Sequence changes in a nanobody designed against the transcription negative regulator ChrR

Target, ChrR from Pseudomonadota: MTEGKSWDVDLDAALTPNGRDWQPFREGIEVSWIYRAENGGSSAAFLRYAPGATVPRHRHAGYEHILILNGSQIDDNGVHGAGTMMVSPPGTGHAVVSEEGCVVLAVWEKPVEFL

Starting nanobody, numbered sequentially like the target: QVQLQESGGGLVAAGGSLRLSCAASGNISSFYVMGWYRQAPGKERELVASIVFNDLIIYADSVKGRFTISRDNAKNTVYLAMASLKPEDTAVYYCAARASPSAGGRILYPSGYDYWGQGTQVTVSS

All structures and binding outcomes described here were predicted by computation, and none was measured.

1. The first round changed nanobody tyrosine 32 to leucine, phenylalanine 53 to isoleucine, isoleucine 107 to leucine and leucine 108 to tryptophan. The variant came out behind the starting design in the prediction and was dropped. It lacked the aromatic rings that had rested on target Thr54 and carried more bulk at a position facing target Ile74. No reliable binding orientation emerged, so the cause remained open.

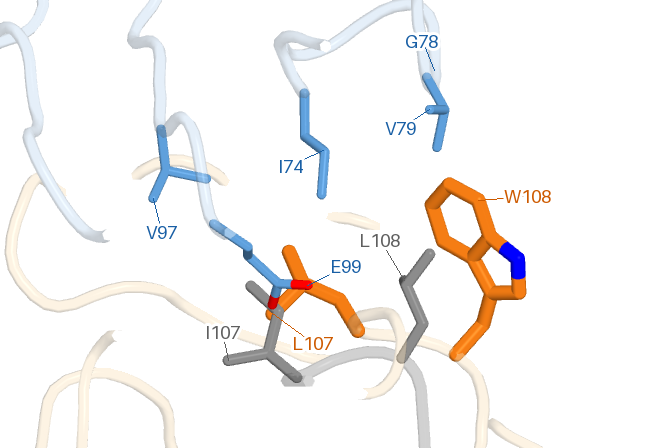
Isoleucine 107 to leucine and leucine 108 to tryptophan near target Ile74 and Glu99, with old side chains gray, new ones orange and target residues blue. The close-ups each come from a single predicted structure, whose polar contacts are dashed; the text counts only contacts that most of the models share.

2. Changing tyrosine 32 to tryptophan, arginine 98 to lysine, glycine 105 to alanine and isoleucine 107 to glycine was computed to be unfavorable, so the starting design remained the parent sequence. Nanobody Arg98 had formed a salt bridge with target Glu99, while Ile107 lay against target Ile74 and Glu99. Glycine would remove that side-chain packing and could loosen the CDR3 loop, although the new complex was too uncertain to confirm this.

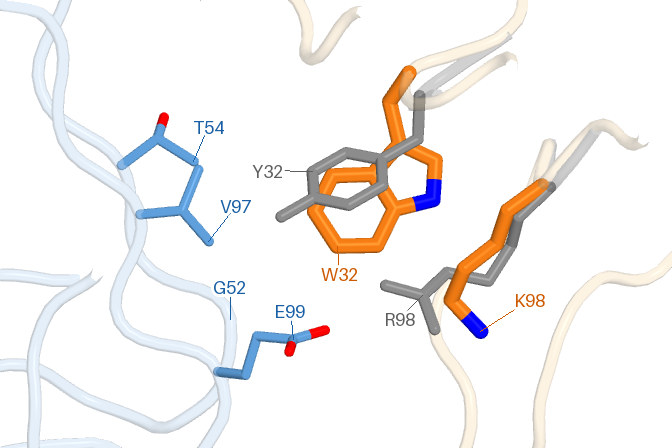
Tyrosine 32 to tryptophan and arginine 98 to lysine, overlaid on the parent complex near target Thr54 and Glu99.

3. A variant changing phenylalanine 53 to histidine, leucine 56 to valine, arginine 98 to lysine and arginine 106 to methionine was expected to be a weaker binder than the parent sequence. Leu56, in the nanobody's CDR2 loop, had reached target Ile74, Asp75, Asp76 and Val97, a patch that the shorter valine may have filled poorly. The variant could not be placed reliably and was discarded.

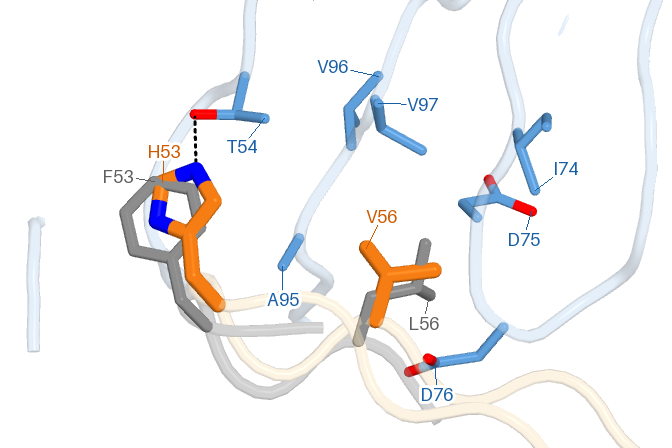
Leucine 56 to valine and phenylalanine 53 to histidine, with target Thr54, Ile74 and Val97.

4. This round combined tyrosine 32 to asparagine, aspartate 55 to threonine, isoleucine 107 to alanine and leucine 108 to methionine. The parent sequence stayed ahead in the prediction. Asparagine and alanine offered less surface where the nanobody had met target Thr54, Ile74 and Glu99, a plausible cost, but their own contacts could not be established.

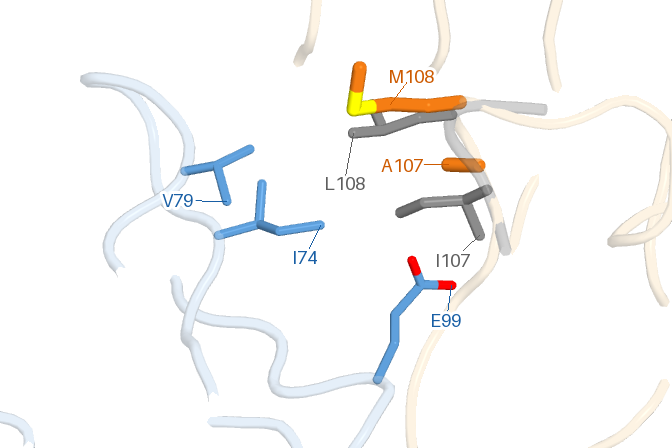
Isoleucine 107 to alanine and leucine 108 to methionine, overlaid on the parent complex near target Ile74 and Glu99.

5. Leucine 56 to glycine, arginine 98 to serine, glycine 105 to serine and leucine 108 to isoleucine were together computed to be unfavorable and were not kept. The bound arrangement was unresolved. On chemical grounds, glycine could not replace the packing of nanobody Leu56, nor could neutral Ser98 maintain the salt bridge to target Glu99.

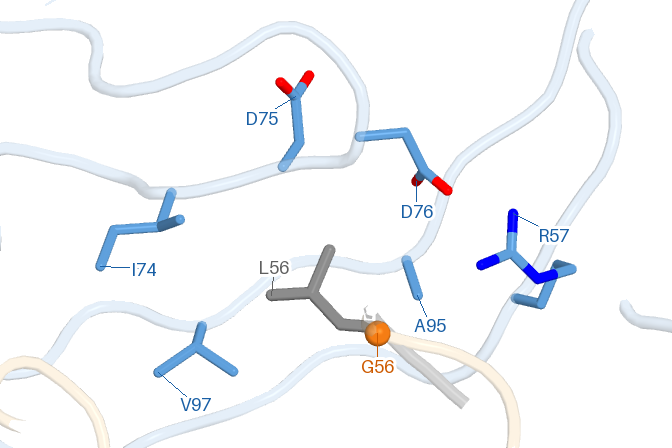
Leucine 56 to glycine, overlaid on the parent complex beside target Ile74, Asp75, Asp76 and Val97.

6. With tyrosine 32 to asparagine, phenylalanine 53 to isoleucine, isoleucine 58 to leucine and leucine 108 to arginine, the nanobody came out behind in the prediction, and the parent sequence stood. The rings beside target Thr54 were gone, and a charged residue replaced a leucine that had touched nonpolar target Ile74. Either might have mattered, but there was no dependable structure to consult.

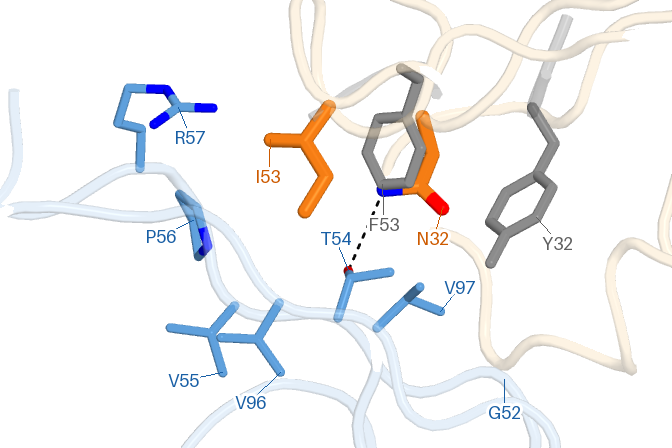
Phenylalanine 53 to isoleucine and tyrosine 32 to asparagine, near target Thr54, Val55 and Pro56.

7. Aspartate 55 to glycine, leucine 56 to phenylalanine, isoleucine 58 to tyrosine and glycine 104 to tyrosine gave a nanobody expected to be a weaker binder, which was set aside. Its Leu56 and Ile58 had both leaned on target Ile74, where aromatic rings may have caused crowding. Where the new side chains sat remained unclear.

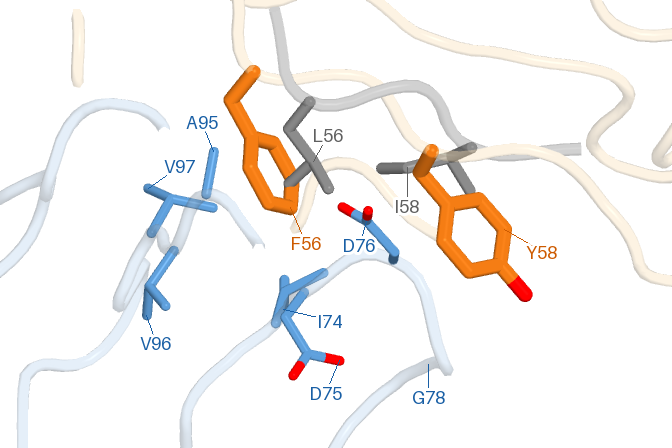
Leucine 56 to phenylalanine and isoleucine 58 to tyrosine, around target Ile74, Asp75 and Asp76.

8. The changes were asparagine 54 to glutamine, leucine 56 to methionine, arginine 98 to histidine and glycine 105 to arginine. The set was computed to be unfavorable and was dropped. Nanobody Asn54 had hydrogen-bonded to the backbone of target Val55 and Val96, a geometry that the longer glutamine might not reproduce, and mostly neutral histidine was an unlikely salt-bridge partner for target Glu99. No trustworthy complex was obtained.

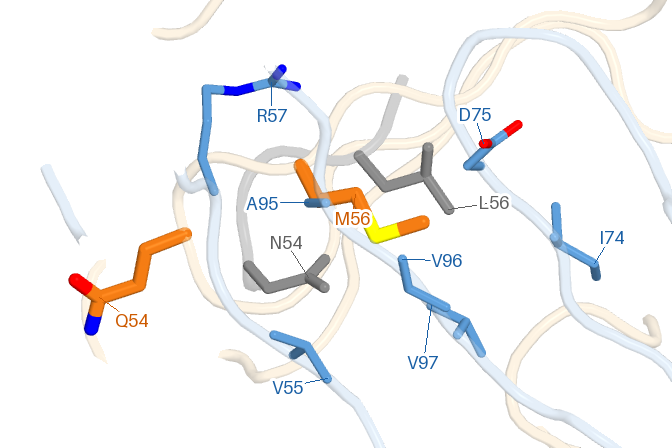
Leucine 56 to methionine and asparagine 54 to glutamine, with target Val55, Ile74 and Val96.

9. This round combined tyrosine 32 to histidine, glycine 105 to valine, arginine 106 to proline and tyrosine 109 to arginine. The variant came out far ahead in the prediction and became the parent sequence. The nanobody shifted on the target, with His32 still resting on target Thr54. Whereas Gly105 had only grazed target Glu99, Val105 formed a backbone-to-backbone hydrogen bond with target Pro51. Pro106 packed against Glu99 in place of the earlier backbone hydrogen bond, and Arg109 bonded to Glu99 through its backbone, where tyrosine had made no lasting contact. Nanobody Leu56 gained target Val96, Ile107 moved its packing to target Gly52 and Val97, and Leu108 left target Ile74. Valine and proline restrict backbone motion and may have shaped CDR3 for these bonds, but no change was tested alone.

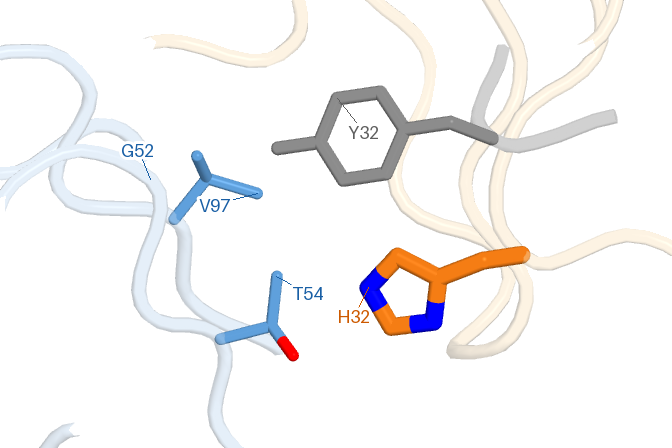
Tyrosine 32 to histidine, beside target Gly52, Thr54 and Val97.

10. Changing aspartate 55 to phenylalanine, leucine 56 to lysine, proline 106 to valine and arginine 109 to serine was computed to be strongly unfavorable against the new parent sequence, which was retained. Although nanobody Leu56 bordered target Asp75 and Asp76, it also touched Ile74, Ala95, Val96 and Val97, a nonpolar setting probably ill suited to lysine. Losing proline may also have relaxed CDR3, though the variant's placement was uncertain.

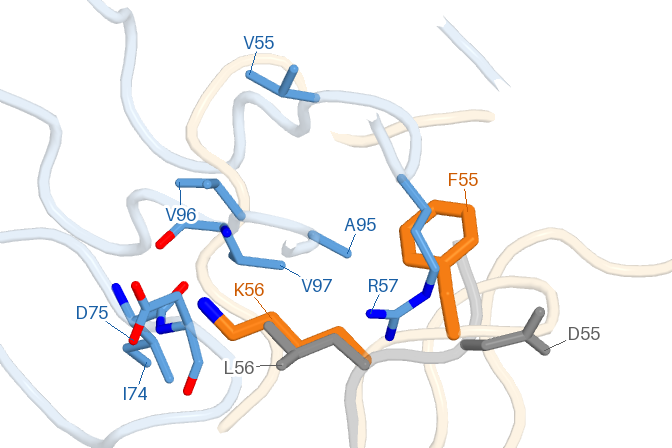
Leucine 56 to lysine and aspartate 55 to phenylalanine, overlaid on the parent complex near target Arg57, Ile74 and Asp75.

11. A variant carrying histidine 32 to arginine, leucine 56 to aspartate, proline 106 to leucine and isoleucine 107 to threonine was expected to be a much weaker binder and was discarded. It had no well-defined binding mode. In the parent arrangement, Asp56 would bring negative charge toward target Asp75 and Asp76, while Thr107 would offer target Val97 less nonpolar surface.

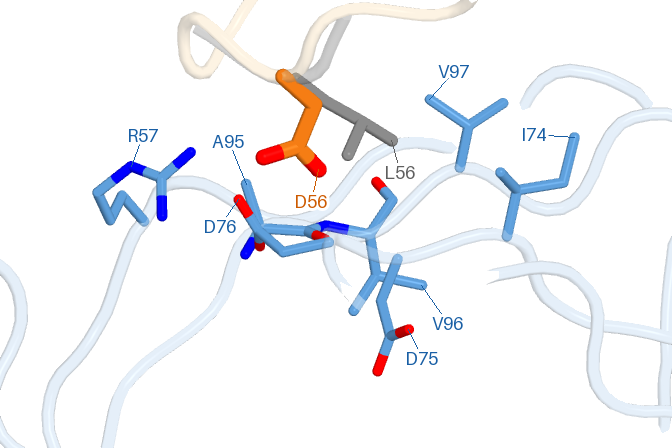
Leucine 56 to aspartate, overlaid on the parent complex beside target Asp75, Asp76 and Val97.

12. Histidine 32 to lysine, asparagine 54 to aspartate, valine 105 to alanine and isoleucine 107 to leucine came out behind in the prediction, leaving the parent sequence in place. Nanobody Lys32 only brushed target Thr54. Asp54, lacking asparagine's amide donor, lost the hydrogen bonds to target Val55 and Val96 along with the packing on Pro56 and Ala95. Ala105 preserved the backbone bond to target Pro51, showing that this bond did not require valine. Leu107 still engaged target Val97 and Glu99, but no longer Gly52.

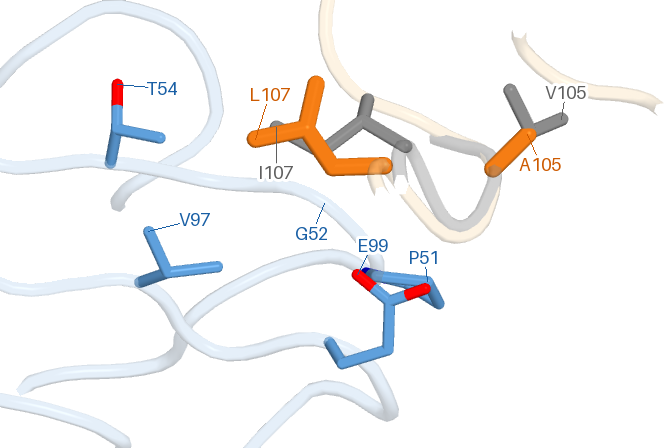
Isoleucine 107 to leucine and valine 105 to alanine, with target Pro51, Gly52, Val97 and Glu99.

13. The changes were valine 52 to isoleucine, aspartate 55 to glutamate, leucine 56 to isoleucine and isoleucine 107 to glutamine. They were computed to be highly unfavorable, and the variant was dropped. Isoleucine branches closer to the backbone than leucine and may have fitted poorly at nanobody position 56, while glutamine placed a polar group near target Val97. The modelled complex was too doubtful to test either idea.

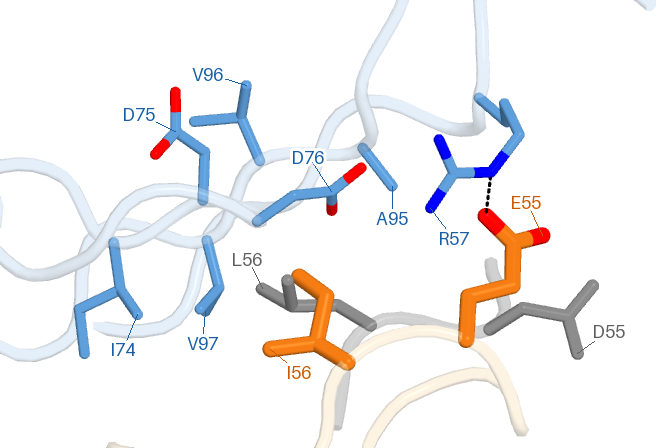
Leucine 56 to isoleucine and aspartate 55 to glutamate, near target Arg57, Asp75 and Val96.

14. Valine 52 to isoleucine, asparagine 54 to aspartate, isoleucine 57 to threonine and isoleucine 107 to leucine gave a nanobody expected to be a stronger binder, which became the parent sequence. Ile52 stayed against target Val97, perhaps filling the space more fully. Leu107 kept its packing on target Gly52 and its backbone bond to Glu99 but left Val97. Asp54 again gave up the asparagine's contacts, and neither residue at nanobody position 57 steadily touched the target. These contacts did not readily explain the gain. Since Asp54 and Leu107 had also appeared in the losing variant of round 12, the accompanying changes evidently mattered.

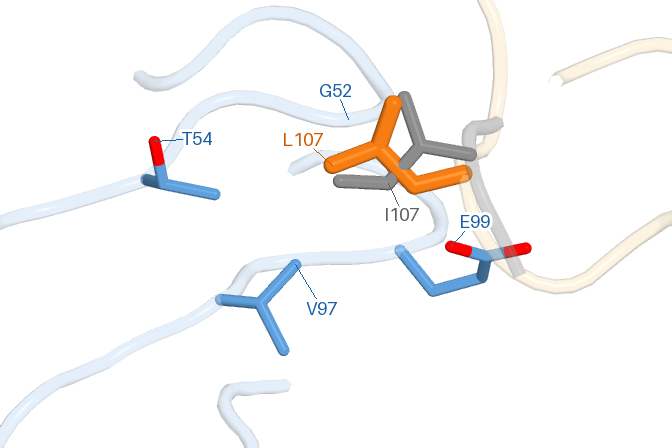
Isoleucine 107 to leucine, among target Gly52, Thr54, Val97 and Glu99.

15. With histidine 32 to proline, phenylalanine 53 to threonine, leucine 56 to threonine and leucine 107 to asparagine, the variant fell far behind the new parent sequence in the prediction and was not kept. Nanobody His32 had by now gained a hydrogen bond to target Thr54, and Phe53 lay across target Thr54, Val55 and Pro56. Proline could not supply that bond, and the small threonines probably covered less surface, although no clear bound geometry emerged.

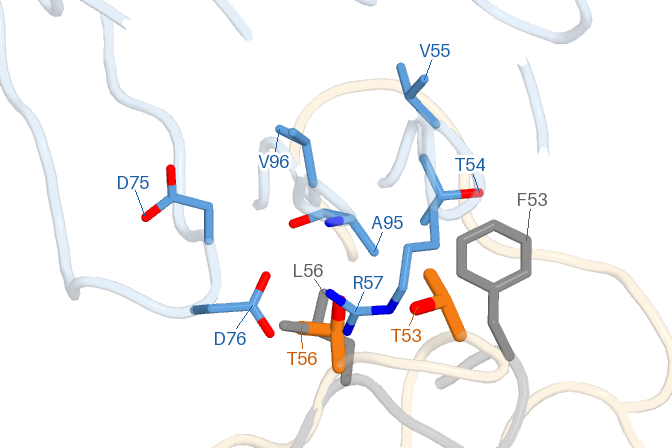
Leucine 56 to threonine and phenylalanine 53 to threonine, overlaid on the parent complex near target Thr54, Val55 and Asp75.

16. Phenylalanine 53 to tyrosine, leucine 107 to phenylalanine, leucine 108 to isoleucine and arginine 109 to isoleucine were computed to be strongly unfavorable, so the parent sequence stood. The backbone of nanobody residues 107 to 109 had hydrogen-bonded to target Glu99, and altered bulk and branching may have distorted that stretch. Without a reliable structure, the effect of the added hydroxyl at position 53 could not be judged.

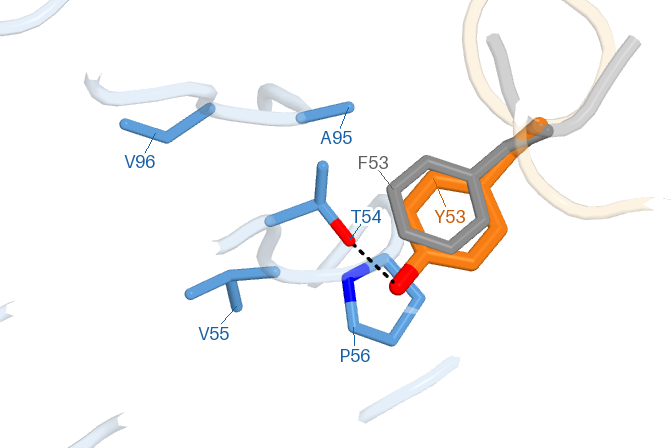
Phenylalanine 53 to tyrosine, beside target Thr54, Val55 and Pro56.

17. This round combined histidine 32 to alanine, proline 101 to arginine, valine 105 to aspartate and arginine 109 to lysine. The variant was expected to be a much weaker binder and was discarded. Nanobody Ala32 lost target Thr54, Asp105 merely skimmed target Pro51 and Gly52 without the backbone bond, and Lys109 no longer held target Glu99. Arg101, like the proline, scarcely reached target Glu27. Elsewhere, Leu56 left target Asp76 and Leu107 moved from target Gly52 to Val97. New contacts from Ile52 to target Thr54 and from Arg98 to the target Gly52 backbone apparently did not compensate.

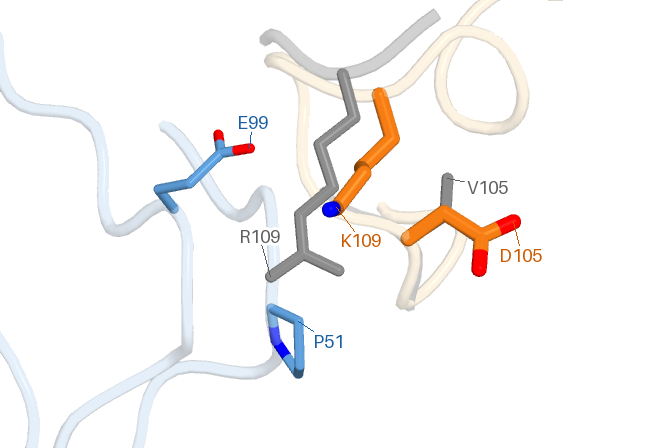
Valine 105 to aspartate and arginine 109 to lysine, with target Pro51 and Glu99.

The best design overall arose in round 14 and carried the changes of rounds 9 and 14. It was expected to be a much stronger binder than the starting nanobody, although its interface was predicted with only moderate confidence.

Final sequence: QVQLQESGGGLVAAGGSLRLSCAASGNISSFHVMGWYRQAPGKERELVASIIFDDLTIYADSVKGRFTISRDNAKNTVYLAMASLKPEDTAVYYCAARASPSAGVPLLRPSGYDYWGQGTQVTVSS

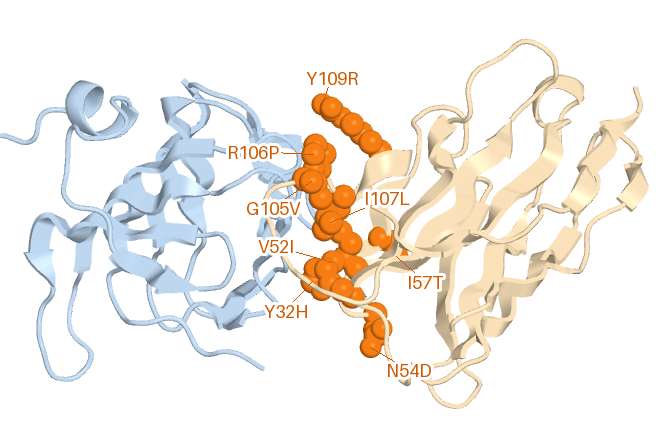
The whole final complex, with the target pale blue, the nanobody pale orange and side chains that differ from the start as orange spheres.

Taken together, the predictions favored nonpolar packing from CDR2. Nanobody Leu56 covered target Asp75, Asp76 and Ala95 to Val97, supported by Ile52 on target Val97 and Ile58 on target Ile74. Every variant that replaced Leu56 or Phe53 fell behind. Rings suited the surface around target Thr54, with Phe53 supplying packing and His32 adding a hydrogen bond, while acidic nanobody Asp55 formed a salt bridge with target Arg57.

In CDR3, the predictions favored a loop that presented its backbone, with Gly104 and Val105 bonding to target Pro51, and Leu107, Leu108 and Arg109 to target Glu99. Pro106 packed against both target residues and may have steadied the loop. The changes to avoid appeared to be charge or altered shape at nanobody position 56, loss of the rings at 32 and 53, and small or polar residues at 107. Because changes always came in groups, each of these preferences remained an inference.